Client: How does a binder hold on to a helix that offers mostly small and greasy side chains, with few charges to pair with? My target is a type II secretion system protein from Betaproteobacteria.

Target sequence: MLALIAAMGMVLATAGEVWHLAQQREKELELLFVGHQFRRAIAQYYEHAPDPNRRYPTSLDALLKDPRYPSTQRYLRRIYADPVGGGKEWGLVKGPAGEIYGVHSLSEEEPVKKSNFSVVDKNFEGKTKYSEWVFVHIPKPSPAR

Starting minibinder: SPMKRMLKALIRKIKAKISLFEGMVRSLERKGKPEDKADIAILKGMIRELKKQLRIVEEAYNQ

A model of the two together, with the target as the first chain:
């Protein structure tokens, strides 16, 4: 009887660690999905400039309703929370005039996923912090003319 | 990496527990006492649970 109580305790001791790991994997998959939504929305804002001078948004709210248009132009359904960071704030990749090129988590926790990233996320391989998974739009180089 | 090292340590820990419990089951089955039947079933259930835990950690390790 005492041996079975001890055995049950050994199973429970690892169950908590495994549960935390499974939750972390689920949250980081959600982070990748949400980060792609922000990247896509920023790209759409950039490409849909009303003039030939393509510009990045200066606030995330511009992705919900583009202030450059009188009608509602929406690139994102809502300002998604960072599923890993536990808060509502994102790190912003900003230019000198306040242009937002991308977002990243503020979490300093180490990712579980280290490899097998999609092509657009290949630079995430081997990163040691979620804050290093930076979801930026990189415009395609214009063809000569 | 610290994550890979932690996962590897957890894999080793779970495998060691599985091996221990499998030995306990073999010992009880060898004796064949009817009063141990419930204990064997409980231990086999614990082994099944530990194998589920092991698969989860191994998947994360290979990410």
């Amino acid at each position: 009887m005492l041996a079975l109580i001890a055995a049950m305790g050994m199973v429970l001791a690892t169950a908590g660690e495994v549960w935390h790991l499974a939750q972390q994997r689920e949250k980081e998959l959600e982070l990748l999905f949400v980060g792609h939504q922000f990247r896509r929305a920023i790209a759409q804002y950039y490409e849909h400039a009303p003039d030939p001078n393509r510009r990045y948004p200066t606030s995330l709210d511009a992705l919900l309703k583009d202030p450059r248009y009188p009608s509602t132009q929406r690139y994102l359904r809502r300002i998604y929370a960072d599923p890993v960071g536990g808060g509502k704030e994102w790190g912003l990749v900003k230019g000198p005039a306040g242009e937002i090129y991308g977002v990243h988590s503020l979490s300093e926790e180490e990712p579980v996923k280290k490899s097998n990233f999609s092509v657009v996320d290949k630079n995430f391989e081997g990163k040691t912090k979620y804050s290093e998974w930076v979801f930026v739009h990189i415009p395609k180089p214009s063809p000569a003319r | 990496s610290p994550m890979k090292r932690m996962l590897k340590a957890l894999i080793r820990k779970i495998k060691a527990k599985i091996s221990l419990f499998e030995g306990m089951v073999r010992s009880l089955e060898r004796k064949g006492k009817p009063e141990d039947k419930a204990d064997i079933a409980i231990l086999k259930g614990m082994i099944r649970e530990l194998k589920k835990q092991l698969r989860i950690v191994e998947e994360a390790y290979n990410q």

Consultant: The starting design lays two helices along that target helix and also reaches a target loop, residues 110 to 116. Every structure I describe, and every gain, loss or lack of change, is a computed estimate rather than a measurement.

Client: With that design as the baseline, what does P2N+L10R do?

Consultant: The variant ranks far worse. Binder P2 only grazes target E110, while binder L10 rests against target E17. Arginine might seem a natural partner for that glutamate, but no reliable binding arrangement emerges, and I can't separate the two changes.

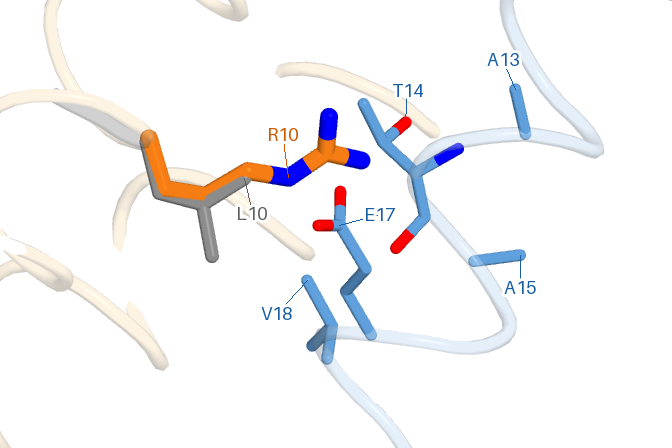
L10R overlaid on the earlier pose near target T14, E17 and V18, with the old side chain gray, the new one orange and target residues blue. Only one of the repeated predictions is pictured each time, with dashes for its possible hydrogen bonds; the text follows the consensus of the predictions, so the two can differ.

Client: What about I56T, in the second helix?

Consultant: The predicted effect is negative. Binder I56 packs against target V18, and with threonine the placement becomes uncertain. Threonine keeps the branched shape but is smaller and polar, so it probably covers the valine less well.

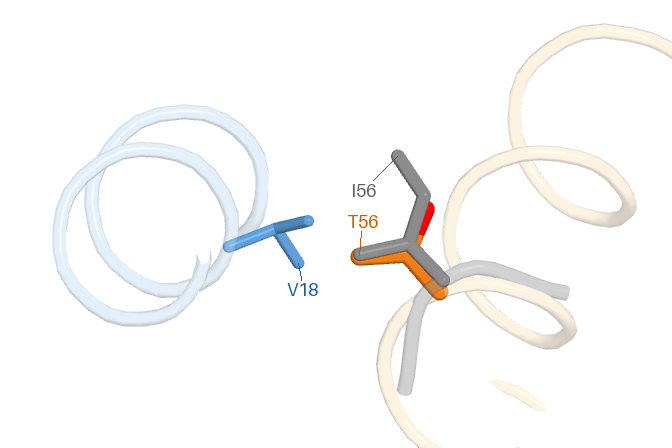
I56T beside target V18.

Client: And K13I, in the first helix?

Consultant: It ranks worse. Binder K13 lies against target T14 and forms a salt bridge with target E17. Isoleucine can't pair with a charge, which may be why the variant has no well-defined position on the target.

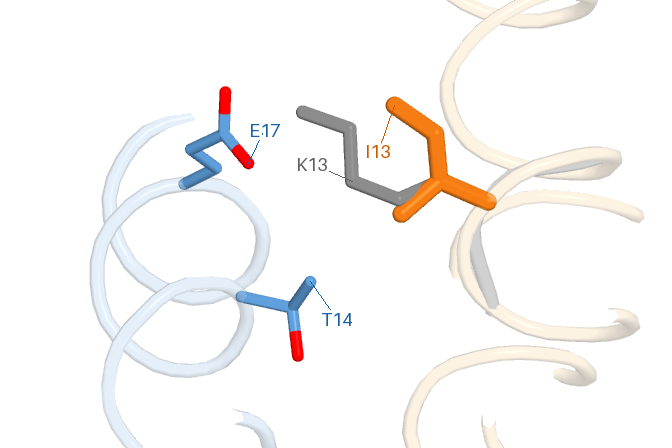
K13I superimposed on the earlier pose, with target T14 and E17.

Client: How does V57M fare?

Consultant: It is predicted to be very harmful. Binder V57 touches target L21, whereas the methionine variant can't be placed with confidence. Both residues are hydrophobic, so I suspect the longer chain lacks room.

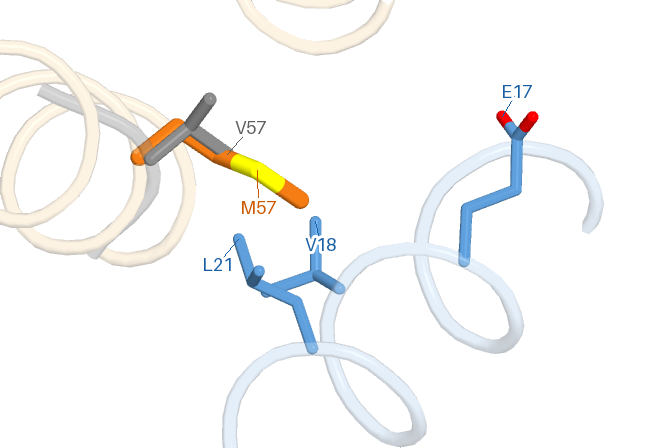
V57M overlaid on the earlier pose, near target E17, V18 and L21.

Client: What happens with E59K+A60S?

Consultant: The pair ranks far worse. In the baseline, binder E59 forms a salt bridge with target R25, and binder A60 sits against target L21. The variant, which has no dependable pose, brings a like charge toward the arginine and a hydroxyl toward the leucine. Either could be responsible.

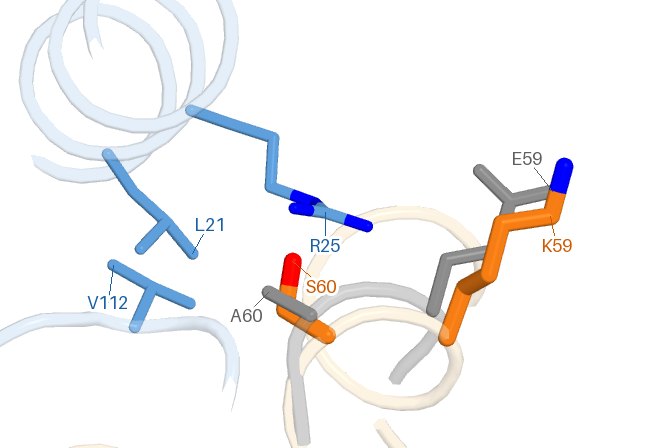
E59K+A60S with target L21, R25 and V112.

Client: What about I14S?

Consultant: The predicted effect is strongly negative. Binder I14 packs on target T14, midway along the target helix. Serine removes most of that nonpolar bulk, plausibly leaving a gap, and the docking becomes uncertain.

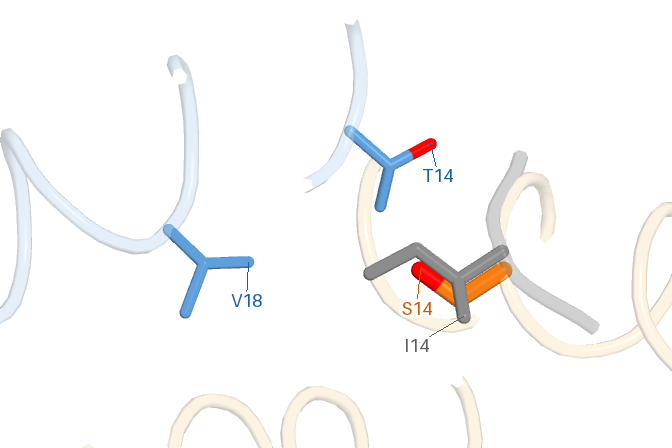
I14S near target T14 and V18.

Client: And M46I+A60Q?

Consultant: Together they are predicted to be highly deleterious. Binder M46 spreads across target A7, M8 and V11, and binder A60 meets target L21. Isoleucine branches close to the backbone and glutamine is much larger than alanine, so either might fit poorly. With no trustworthy pose, I can't say which.

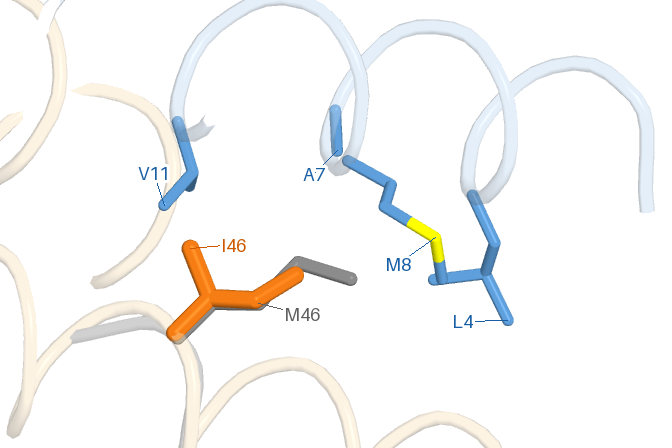
M46I placed on the earlier pose, among target L4, A7, M8 and V11.

Client: How about L50N+E59L?

Consultant: That variant ranks worse. Binder L50 covers target V11, a job for which polar asparagine seems ill suited, and leucine at 59 can't keep the salt bridge to target R25. The complex is poorly defined, and either loss could contribute.

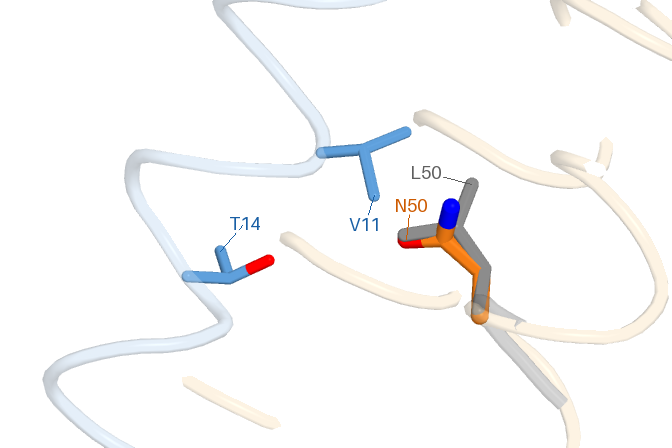
L50N overlaid on the earlier pose, beside target V11 and T14.

Client: What does Q53Y do?

Consultant: It is predicted to be beneficial and becomes the baseline. Binder Q53 hydrogen-bonds to target T14 and the backbone of target V11, while packing on T14, A15 and V18. Tyrosine gives up those bonds and keeps the packing, which suggests that nonpolar coverage matters more here.

Other contacts shift too. Binder I42 reaches target L4, and binder L50 reaches target T14. Binder K13 and K17 stop packing on T14, and K17 moves its hydrogen bond from the backbone of target M10 to T14.

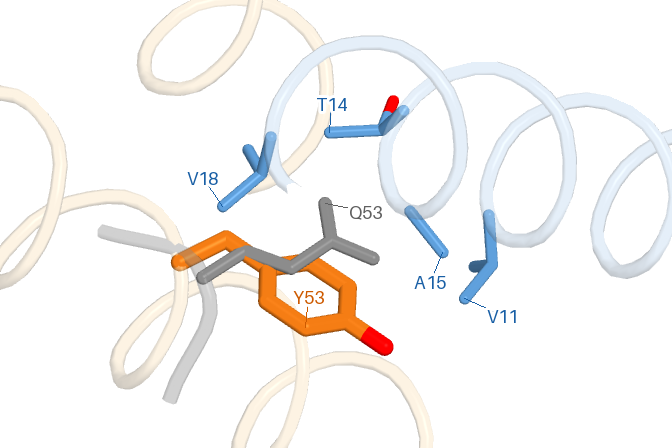
Q53Y with target V11, T14, A15 and V18.

Client: With Y53 in place, what about A60E?

Consultant: It ranks worse. Binder A60 now packs on target L21 and R25. Glutamate adds a salt bridge to R25 and touches target V112, but leaves L21, as does binder V57. Binder Q63 also rearranges its bonds to the target loop. My inference is that the new charge pair doesn't make up for uncovering the leucine.

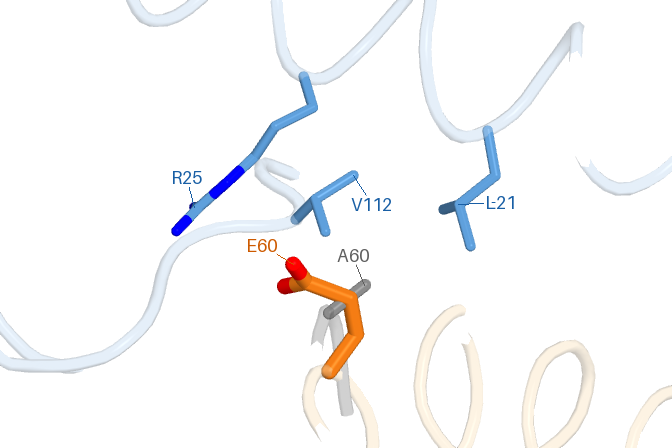
A60E among target L21, R25 and V112.

Client: And K13E?

Consultant: The predicted effect is strongly negative, and no convincing pose remains. Binder K13 pairs with target E17, so glutamate would turn attraction into repulsion. That fits the milder setback with uncharged isoleucine, although the baselines differ.

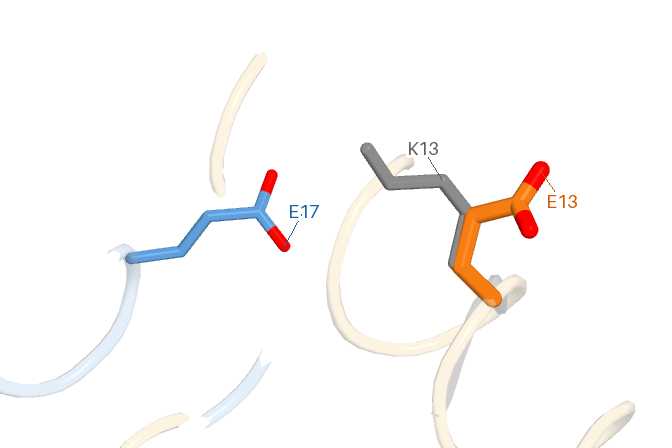
K13E superimposed on the earlier pose, with target E17.

Client: What about E59R?

Consultant: It ranks far worse. Binder E59 only brushes target R25 in this baseline, yet with arginine the binder has no reliable placement. Repulsion between the arginines is plausible, though such a faint contact doesn't explain the size of the drop.

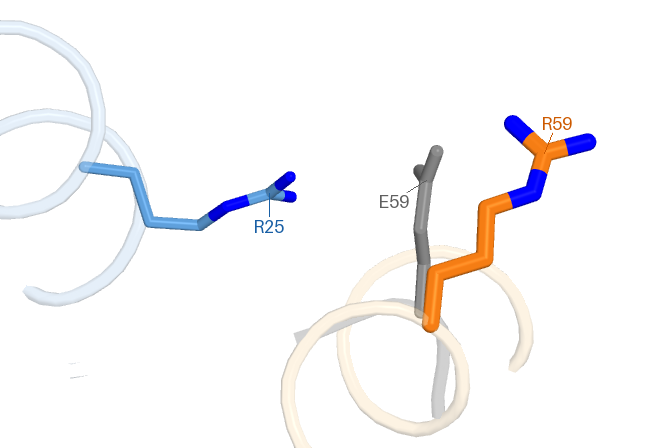
E59R overlaid on the earlier pose, near target R25.

Client: How does I14F fare?

Consultant: It is predicted to be very harmful. Binder I14 still packs against target T14, and the phenylalanine variant can't be positioned reliably. Since serine also does badly, this spot seems to need a medium-sized hydrophobe, with a ring probably too bulky.

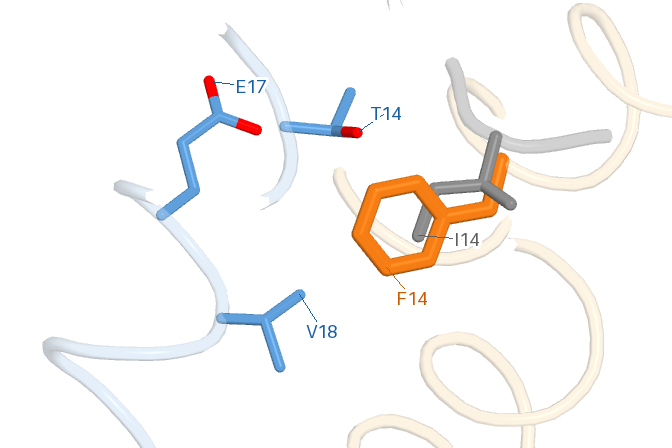
I14F near target T14, E17 and V18.

Client: And L50F?

Consultant: This variant ranks far worse. Binder L50 fits against target V11 and T14, while phenylalanine leaves the binding arrangement unresolved. The side chain is still nonpolar, so size or shape is the likelier problem.

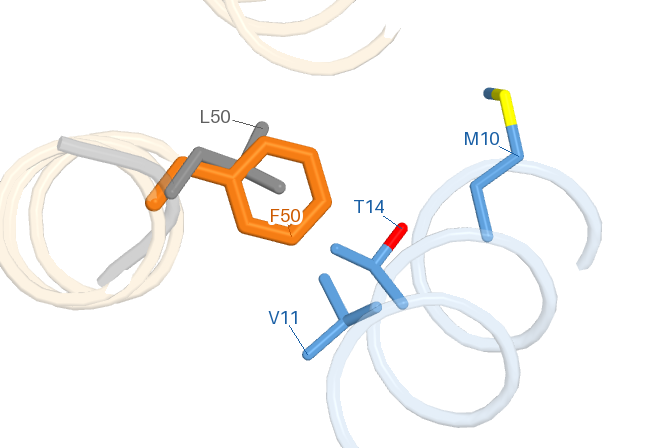
L50F with target M10, V11 and T14.

Client: What do you expect from M46L+Y53M?

Consultant: The predicted effect is positive, and both changes join the baseline. Binder L46 covers target A7, M8 and V11 as methionine does, and binder M53 keeps tyrosine's contacts with target T14, A15 and V18. Binder I42 gains target M8 and binder V57 gains target V18, while binder K17 loses its hydrogen bond to T14. The second helix may settle more snugly, but neither change can be credited alone.

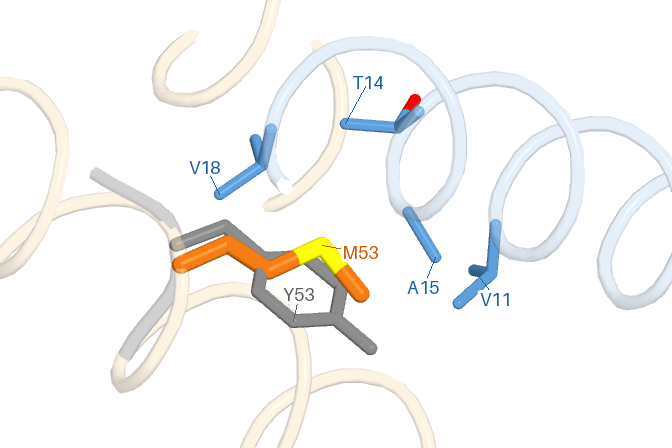
Y53M beside target V11, T14, A15 and V18.

Client: From there, what about M3N?

Consultant: It is predicted to be deleterious. Binder M3 packs on E110 and V112 in the target loop, and its backbone hydrogen-bonds to E110. Asparagine retains the E110 contacts and adds bonds to the backbone of target E110 and P111, but loses V112. Those bonds must compete with water and apparently don't repay the lost hydrophobic contact.

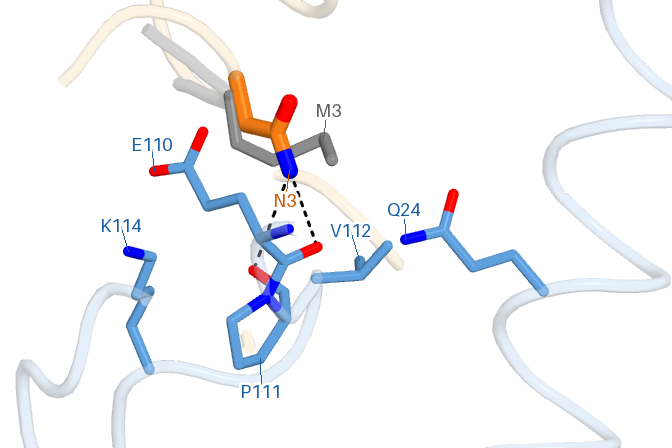
M3N with target E110, P111, V112 and K114.

Client: And D39R+E59W?

Consultant: The combination ranks far worse. Binder position 39 hardly meets target L4 with either side chain. At 59, tryptophan packs on target R25, which glutamate only skims, while binder A60 loses its contact with R25. These modest shifts don't account for so large a drop. Both changes remove a negative charge, but I can't assign the blame.

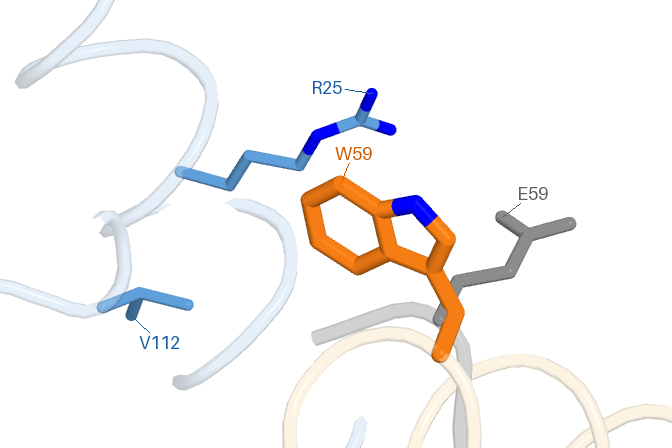
E59W near target R25 and V112.

Client: What does K17Q do?

Consultant: It is predicted to be helpful and is carried forward. Binder K17 rests on target M10. Glutamine keeps that contact and adds a hydrogen bond to target T14. A shorter, neutral amide probably suits this uncharged stretch, reaching the threonine without bringing a charge into it.

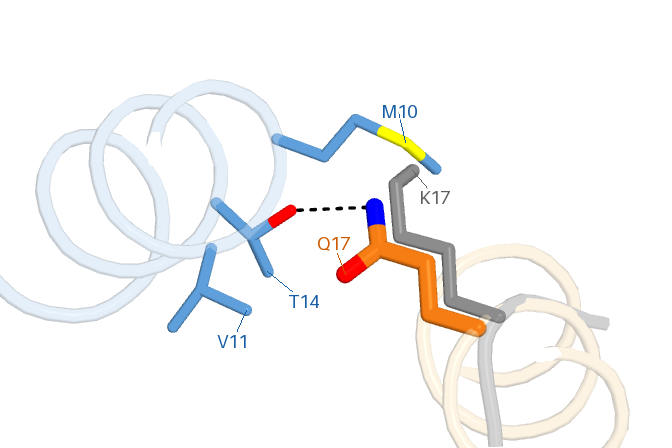
K17Q with target M10, V11 and T14.

Client: Which design comes out best overall?

Consultant: The one carrying K17Q+M46L+Q53M, with position 53 reached by way of tyrosine. It ranks far better than the start and has a confidently predicted interface, though whether it really binds is unknown.

Final sequence: SPMKRMLKALIRKIKAQISLFEGMVRSLERKGKPEDKADIAILKGLIRELKKMLRIVEEAYNQ

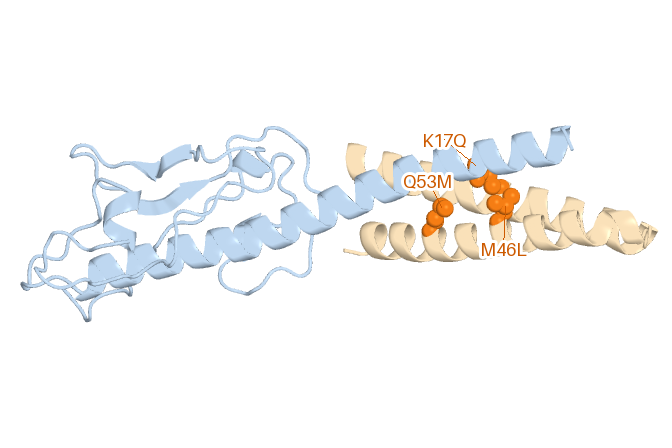
The final complex, with the target pale blue, the binder pale orange and the side chains that differ from the start as orange spheres.

Client: So what does this target want from a binder?

Consultant: The predictions favor a closely fitted hydrophobic strip along the target helix. Binder L46 and M53, favored as a pair, cover target A7, M8 and V11, and T14, A15 and V18, respectively. Binder I14, L50, I56 and V57 do best as they are among the aliphatic, aromatic or polar alternatives tried, and small A60 keeps contact with target L21. Binder L7, F21, I42 and L43 extend the strip, though no variant tests them. At the target loop, binder M3 supplies nonpolar contact with V112.

Around that strip, the predictions favor a positive side chain at binder 13 for target E17, a neutral amide at 17 for target T14, and an acid at 59 near target R25. They disfavor like charges facing those charged target residues, phenylalanine at 14 or 50, methionine at 57, and small polar residues at 14 or 56. They also disfavor giving up hydrophobic packing at 3 or 60 for an extra hydrogen bond or salt bridge.